Mutating an antibody against a Bacillaceae resolvase family protein

The target is a resolvase family protein from Bacillaceae, possibly a single domain of it.

Target sequence: MEKWLLYSEIHRLKRKGFSINKISKKVGISRNTVYKYLEMDPMEVAEWMAATKVRSKKLDPIGIRF

Starting antibody Fv, with each chain numbered sequentially: VH: QVQLVQSGAEVKKPGSSVKVSCKASGGTSRIRTISWVRQAPGQGLEWMGWIRASYGSTNYAQKFQGRVIITADESSNTAYMELNSLKSEDTAVYYCAKHKNVLDITPDGLNFHSKMIWGQGTMVTVSS VL: DIVLTQTPLSLPVSLGDQASISCRSSQSVEDDDGDLFLHWYLQKPGQSPKLLIYKASNRDSGVPDRFSGSGSGTDFTLKISRVEAEDLGVYFCSQREFGTSITFGAGTKLELK

In silico complex, binder last:
Amino acid sequence: MEKWLLYSEIHRLKRKGFSINKISKKVGISRNTVYKYLEMDPMEVAEWMAATKVRSKKLDPIGIRF
Amino acid sequence: QVQLVQSGAEVKKPGSSVKVSCKASGGTSRIRTISWVRQAPGQGLEWMGWIRASYGSTNYAQKFQGRVIITADESSNTAYMELNSLKSEDTAVYYCAKHKNVLDITPDGLNFHSKMIWGQGTMVTVSS
Amino acid sequence: DIVLTQTPLSLPVSLGDQASISCRSSQSVEDDDGDLFLHWYLQKPGQSPKLLIYKASNRDSGVPDRFSGSGSGTDFTLKISRVEAEDLGVYFCSQREFGTSITFGAGTKLELK
Repeated sequence: MEKWLLYSEIHRLKRKGFSINKISKKVGISRNTVYKYLEMDPMEVAEWMAATKVRSKKLDPIGIRF
Repeated sequence: QVQLVQSGAEVKKPGSSVKVSCKASGGTSRIRTISWVRQAPGQGLEWMGWIRASYGSTNYAQKFQGRVIITADESSNTAYMELNSLKSEDTAVYYCAKHKNVLDITPDGLNFHSKMIWGQGTMVTVSS
Repeated sequence: DIVLTQTPLSLPVSLGDQASISCRSSQSVEDDDGDLFLHWYLQKPGQSPKLLIYKASNRDSGVPDRFSGSGSGTDFTLKISRVEAEDLGVYFCSQREFGTSITFGAGTKLELK
């Protein structure tokens, strides 16, 4: 699973109240890696994306515009 | 840049407690995860535990379970470590360390690492 | 818990020597994304530790390029191509399990012969 999709899914499940164990099983990665993704705070990620002007898709590799 | 400033040195008697503070200042850094690490004179680094302020949870090394209390006050951007029932073996420099998140872009999306930014240390001497 | 074993514990050198320090972990430090959460710190006398290398091989900002890290799985190496006086001190490897704990190696003291 692409890291961006995995990040989004882990945070979505966390907001819905899933336990770390349930998130780990549902996305198929270790608890340690789930915790790593949860430390990527959505506010910090959003601030970083705004500062670098990265599009939400990040899928303009062919006609790339930054 | 961000600095972690710790409270001053303390001299304590056996059986007492100590509470060391760690304030993040400068920059825009917020307390997220703070570890406490100690170093006895001439010895290596010994992780005591951490607090995850965003989740309101703590995790302590087994050696310190029951004697250490780690807390954080997000409004003052300060973490605390309290060590109870002090013994002479607890004489050490006590460090706080902030886990700073660093984000990098790749074609696959997010690359992440977390590094420790250390405070200046607080000497706690336990003697009769 | 993961145990980190550093060798040597003491490394006497002359200025200008190449130095090599090993850190071996009791378990893989690689996560599901292939990230190696193994880091190197330098602690100079009377100072707090300062980051040198993060994720096995990446130099932190401002770290001279004479420092390089390498390794994978359980075996990691820090190299200094030409030791300078400012490099003297104790080098620690460290790893982090995000859900549980942090582990440090015992340290390697880089000192003059």

All structures and binding effects described here are predicted by computer rather than measured in the laboratory.

Round 1 tests light D35N in CDR-L1, where Asp35 forms a salt bridge with the target's Lys36. Predicted affinity decreases from that of the starting design. Asparagine only grazes the lysine, and since it is close to aspartate in size, the missing negative charge is the likely cause.

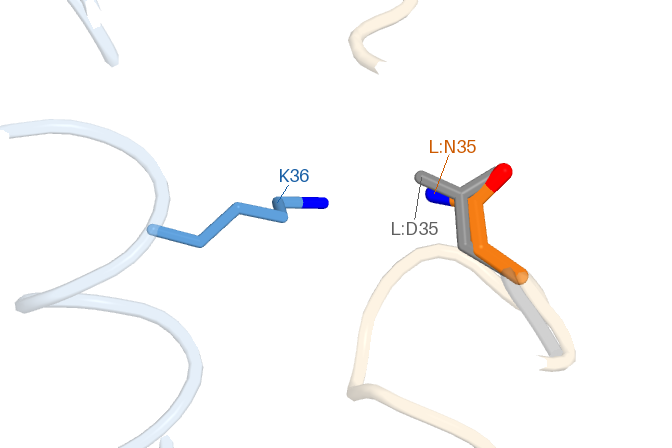
Light D35N beside target Lys36, with the old side chain in gray, the new one in orange and target residues in blue. The close-ups each come from a single predicted structure, whose polar contacts are dashed; the description keeps to bonds found in a majority of the models.

Round 2 makes heavy N101H in CDR-H3. Asn101 hydrogen bonds to the backbone of target Glu39. Predicted binding is essentially unchanged, so asparagine stays. Histidine preserves that bond, rests against Glu39 and adds a hydrogen bond to target Glu44. However, heavy Arg32 loses its salt bridge to Glu44, which may cancel the gain.

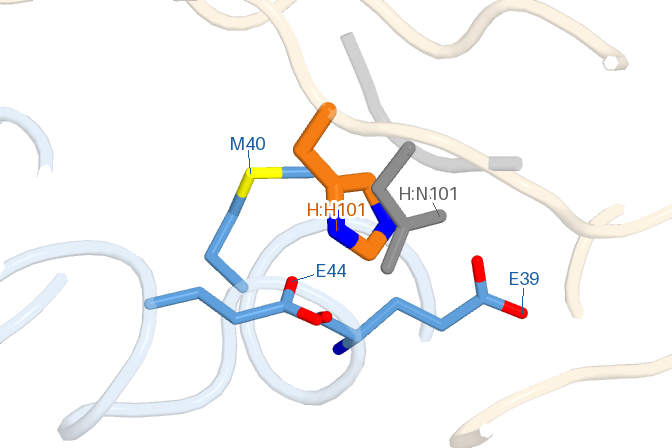
Heavy N101H with target Glu39, Met40 and Glu44.

In round 3 the mutation is heavy I105L, at a CDR-H3 residue that lies against target Trp48 and Val54. Predicted affinity holds about level, and isoleucine is retained. Leucine keeps the Trp48 contact but not the one with Val54, suggesting that either hydrophobic shape can serve here.

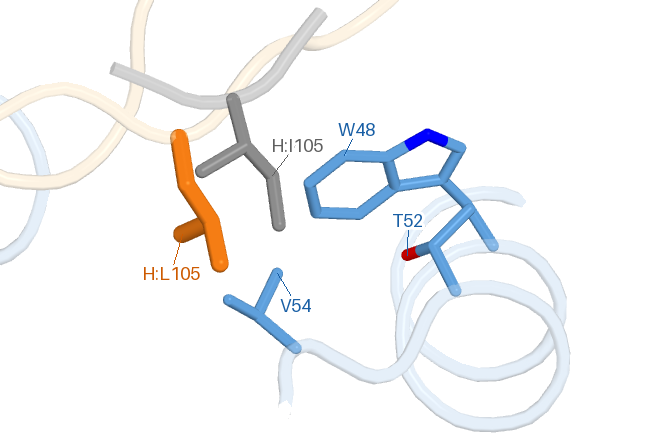
Heavy I105L with target Trp48, Thr52 and Val54.

Round 4 introduces light D31T in CDR-L1, where Asp31 also forms a salt bridge with target Lys36. The mutation is expected to reduce affinity and is dropped. No reliable pose emerges, so the new contacts are unknown, although losing a charge partner for the lysine is a plausible explanation.

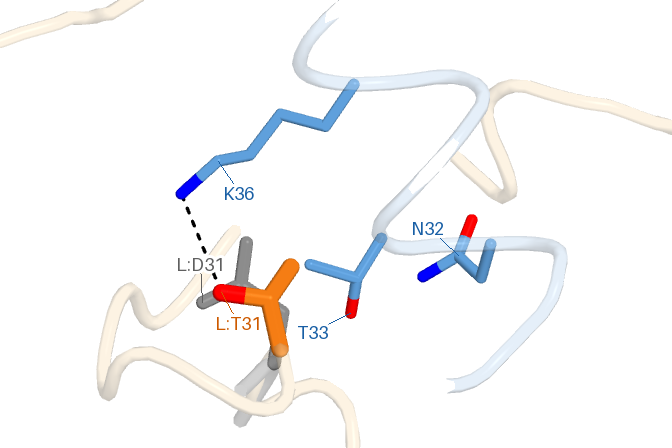
Light D31T with target Asn32, Thr33 and Lys36.

Round 5 tries light D32L next door. Asp32 touches target Ile29 and Thr33, hydrogen bonds to the side chain and backbone of target Ser30, and bonds to Thr33 through both its own side chain and backbone. Predicted binding is weaker. The pose is too uncertain to interpret, but a leucine side chain cannot accept hydrogen bonds from serine or threonine hydroxyls.

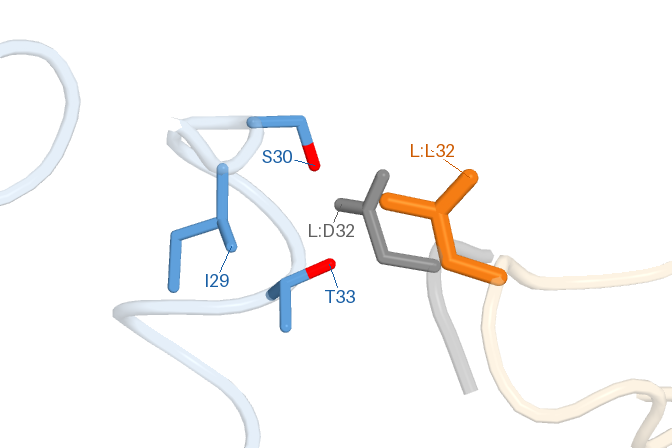
Light D32L with target Ile29, Ser30 and Thr33.

Round 6 moves to CDR-L3 with light G99I. Gly99 makes only glancing contact with target Asn32 and Tyr35. There is no clear shift in predicted affinity, and glycine remains. Isoleucine fits against both residues and target Arg31, and its backbone hydrogen bonds to Asn32, while heavy Tyr55 loses touch with target Lys14. Added contact does not necessarily bring a net benefit.

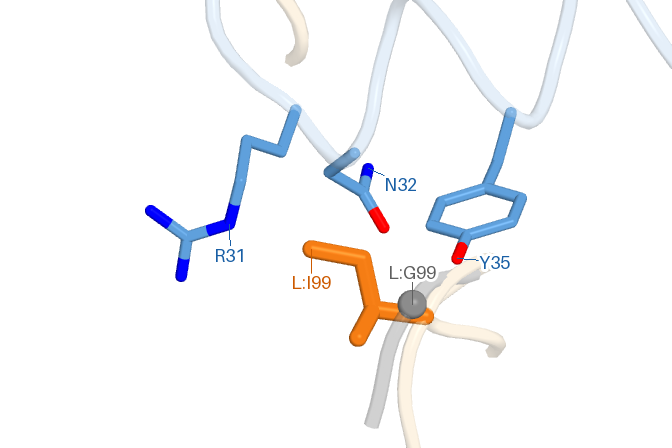
Light G99I with target Arg31, Asn32 and Tyr35.

Round 7 returns to light Asp32, the hydrogen bonding partner of target Ser30 and Thr33, with D32Y. Predicted affinity decreases. Tyrosine leans on target Leu6, Ile29 and Thr33, but the hydrogen bonds are gone. Together with the leucine result, this suggests that a larger, more hydrophobic side chain cannot make up for aspartate's polar network.

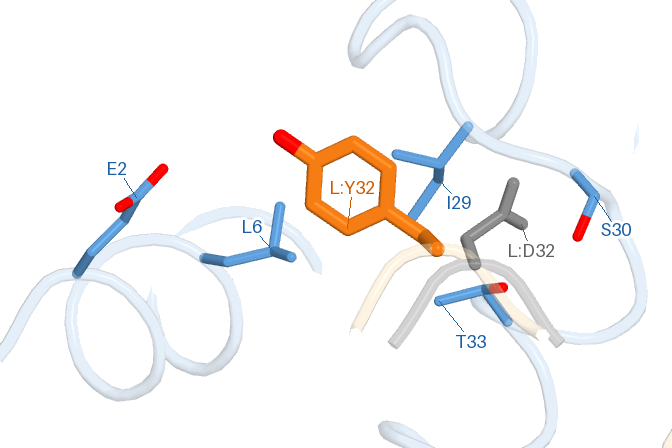
Light D32Y with target Glu2, Leu6, Ile29, Ser30 and Thr33.

Round 8 reverses a CDR-L1 charge with light D33R. Asp33 forms a salt bridge with target Lys36, hydrogen bonds to target Tyr37, and sits against Tyr37 and target Lys3. Predicted binding is much weaker. The variant has no dependable pose, but a long, positive side chain would probably be repelled by the two lysines. The starting design is still the best design so far.

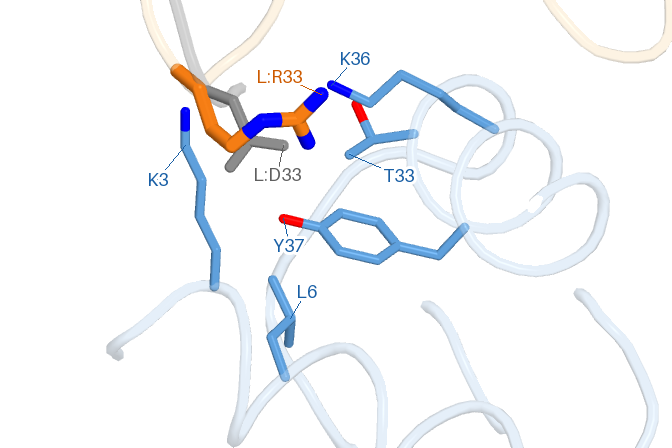
Light D33R, with the variant laid onto the earlier design's pose, beside target Lys3, Leu6, Thr33, Lys36 and Tyr37.

Round 9 tests heavy L110F in CDR-H3, where Leu110 nestles against target Trp4, Tyr7 and Met40. The mutation is expected to enhance affinity, and the variant becomes the best design so far. Phenylalanine keeps Trp4 and Met40, gives up Tyr7, and reaches target Lys3 and Tyr37. Its backbone hydrogen bonds to Lys3, and that of heavy Gly109 now bonds to Trp4. The broad ring probably fills this largely aromatic patch better and helps seat the loop.

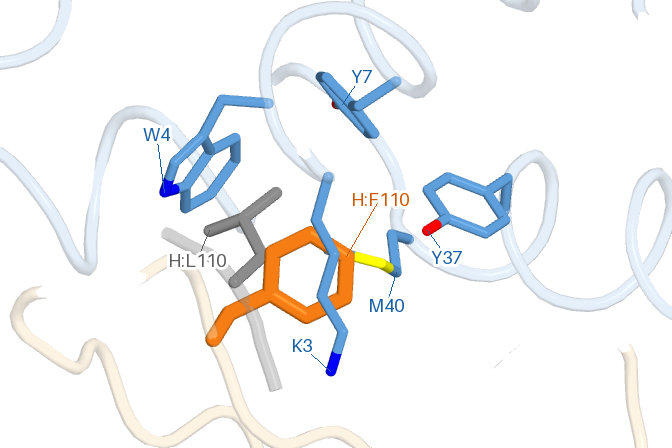
Heavy L110F with target Lys3, Trp4, Tyr7, Tyr37 and Met40.

Round 10 adds heavy F112A to the design carrying L110F. Phe112, also in CDR-H3, lies across target Lys36, Glu39 and Met40. Predicted affinity decreases sharply, so the ring stays. Alanine reaches only Met40, and light Asp33 loses its contacts with target Lys3 and Tyr37, though heavy Arg32 and Ser54 gain contacts elsewhere. The ring appears both to cover the target and to support the neighboring light chain interactions.

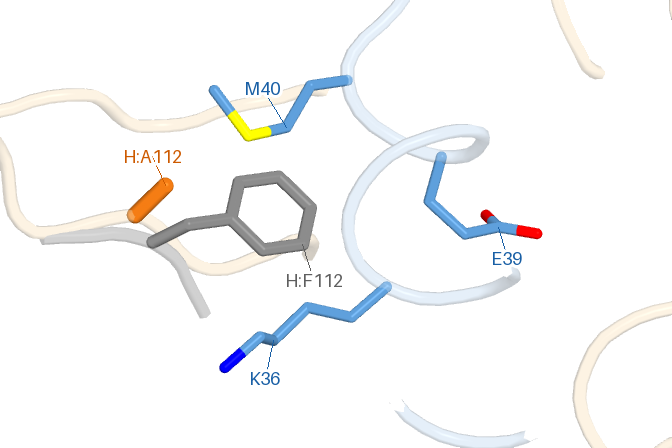
Heavy F112A with target Lys36, Glu39 and Met40.

Round 11 makes heavy N101Y. In the best design so far, Asn101 hydrogen bonds to target Glu44 as well as to the backbone of target Glu39. Predicted binding is weaker. Tyrosine touches and hydrogen bonds to Glu39 but loses both original bonds, and heavy Phe112 no longer contacts Glu39. Since histidine was tolerated, the larger ring may simply be too bulky.

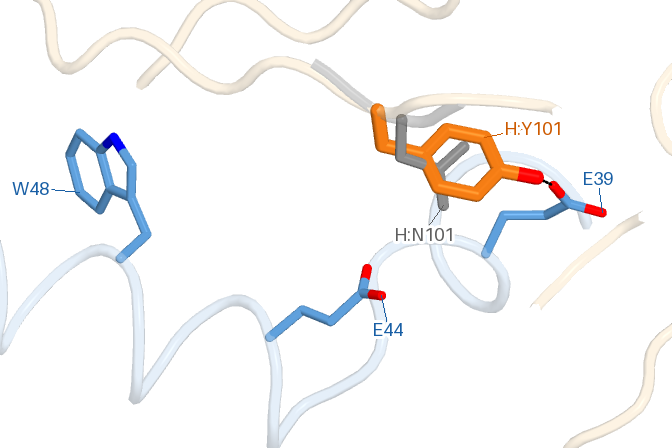
Heavy N101Y with target Glu39, Glu44 and Trp48.

Round 12 puts valine in place of the same asparagine, partner of target Glu39 and Glu44, with heavy N101V. Predicted affinity is about the same, and the mutation is not adopted. Valine rests on Glu44 and bonds to it through its own backbone, while heavy Lys98 gains a salt bridge to Glu44 and heavy Ser114 a hydrogen bond to Glu39. Neighbors can apparently take over the polar work, so size may matter more than polarity here.

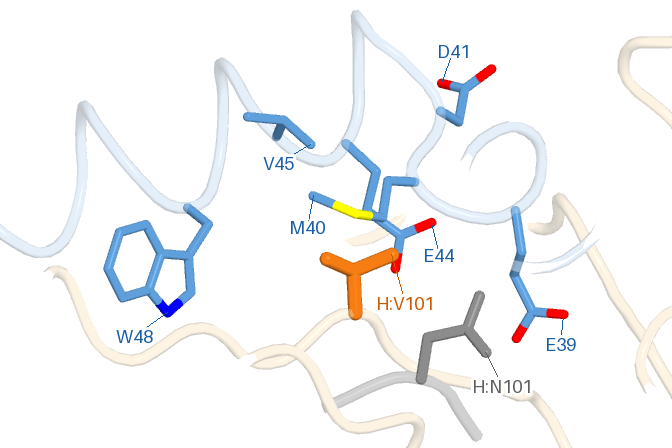
Heavy N101V with target Glu39, Met40, Asp41, Glu44, Val45 and Trp48.

Round 13 examines light R96H in CDR-L3, where Arg96 forms a salt bridge with target Glu39. Little change in affinity is expected, and arginine is kept. Histidine makes no lasting contact with the target, but heavy Arg32 picks up a salt bridge to Glu39. That replacement may explain why the loss is tolerated.

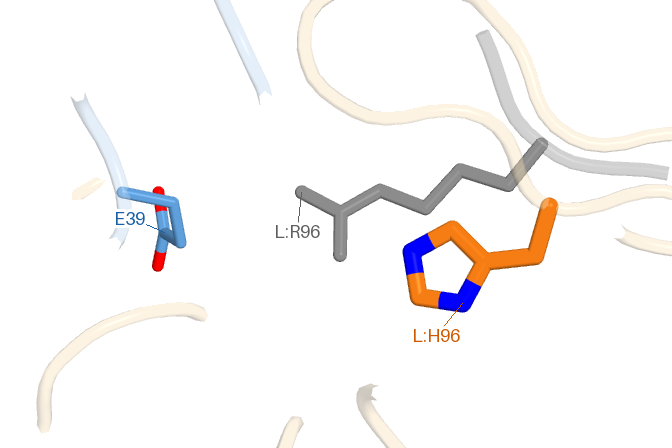
Light R96H with target Glu39.

Round 14 shortens the adjacent side chain with light E97D. Glu97 only brushes target Asn32. Predicted affinity increases, and this variant, which also carries heavy L110F, becomes the best design so far. Aspartate settles against Asn32. On the heavy chain, Asn101 trades its Glu44 bond for another to target Glu39, Leu103 gains target Met40 and Ile105 gains target Thr52, while Phe112 loses Glu39. The shorter acid may allow a closer fit, though these scattered changes do not establish a cause.

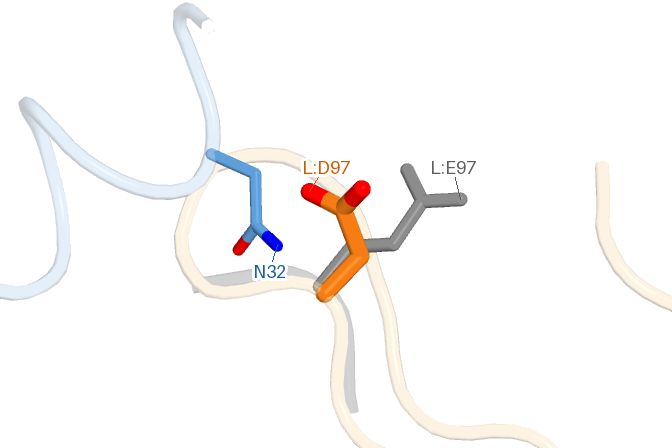
Light E97D with target Asn32.

Round 15 applies light F98D to that design. Phe98, in CDR-L3, lies against target Tyr35, Lys36 and Glu39, and its backbone hydrogen bonds to target Asn32. The mutation is expected to reduce affinity greatly and is discarded. Aspartate loses all these contacts and instead forms a salt bridge with target Arg31. Heavy Thr33 and Asn101 also lose hydrogen bonds to Glu39, and heavy Tyr55 loses its bond to the backbone of target Leu38. The new charge pair seems a poor exchange for a ring that helps position the interface.

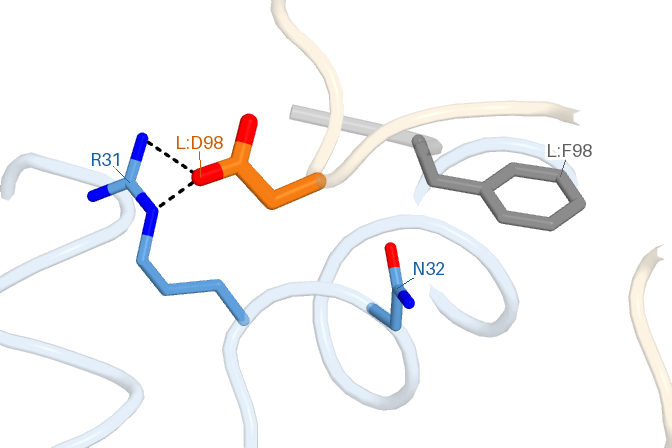
Light F98D, with the old binder laid onto the new pose, beside target Arg31 and Asn32.

The best design overall combines heavy L110F and light E97D. Its predicted binding is much stronger than that of the starting design, and its modelled interface is moderately confident.

Final sequence: VH: QVQLVQSGAEVKKPGSSVKVSCKASGGTSRIRTISWVRQAPGQGLEWMGWIRASYGSTNYAQKFQGRVIITADESSNTAYMELNSLKSEDTAVYYCAKHKNVLDITPDGFNFHSKMIWGQGTMVTVSS VL: DIVLTQTPLSLPVSLGDQASISCRSSQSVEDDDGDLFLHWYLQKPGQSPKLLIYKASNRDSGVPDRFSGSGSGTDFTLKISRVEAEDLGVYFCSQRDFGTSITFGAGTKLELK

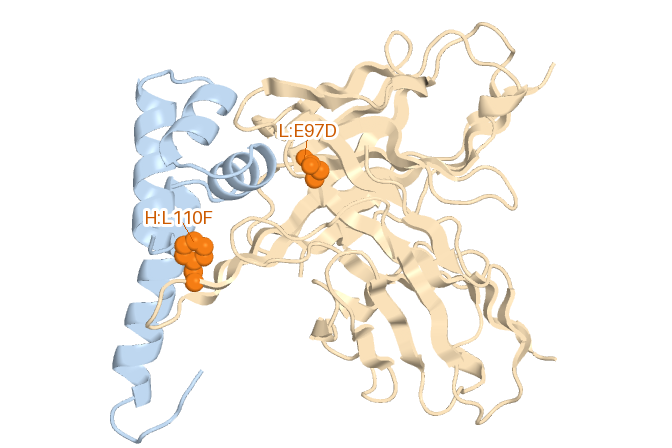
The whole final complex, with the target in pale blue, the binder in pale orange and side chains that differ from the start as orange spheres.

Against this target, the predictions favor an acidic CDR-L1. Light Asp31, Asp33 and Asp35 pair with target Lys36, while light Asp32 hydrogen bonds to target Ser30 and Thr33. They also favor aromatic rings at heavy 110, against target Lys3, Trp4, Tyr37 and Met40, at heavy 112, over target Lys36 and Met40, and at light 98, against target Tyr35, Lys36 and Glu39. Beside target Asn32, light 97 does better with aspartate than glutamate.

Other positions look more forgiving. Heavy 105 accepts isoleucine or leucine, heavy 101 accepts small or medium side chains, light 99 has room for isoleucine, and light 96 can give up its salt bridge. Heavy chain arginines pair with target Glu39, Asp41 and Glu44 in the model, but they were not mutated. The predictions argue against removing or reversing the CDR-L1 charges, putting tyrosine at heavy 101, and exchanging the rings at heavy 112 or light 98 for small side chains, even when a new salt bridge results.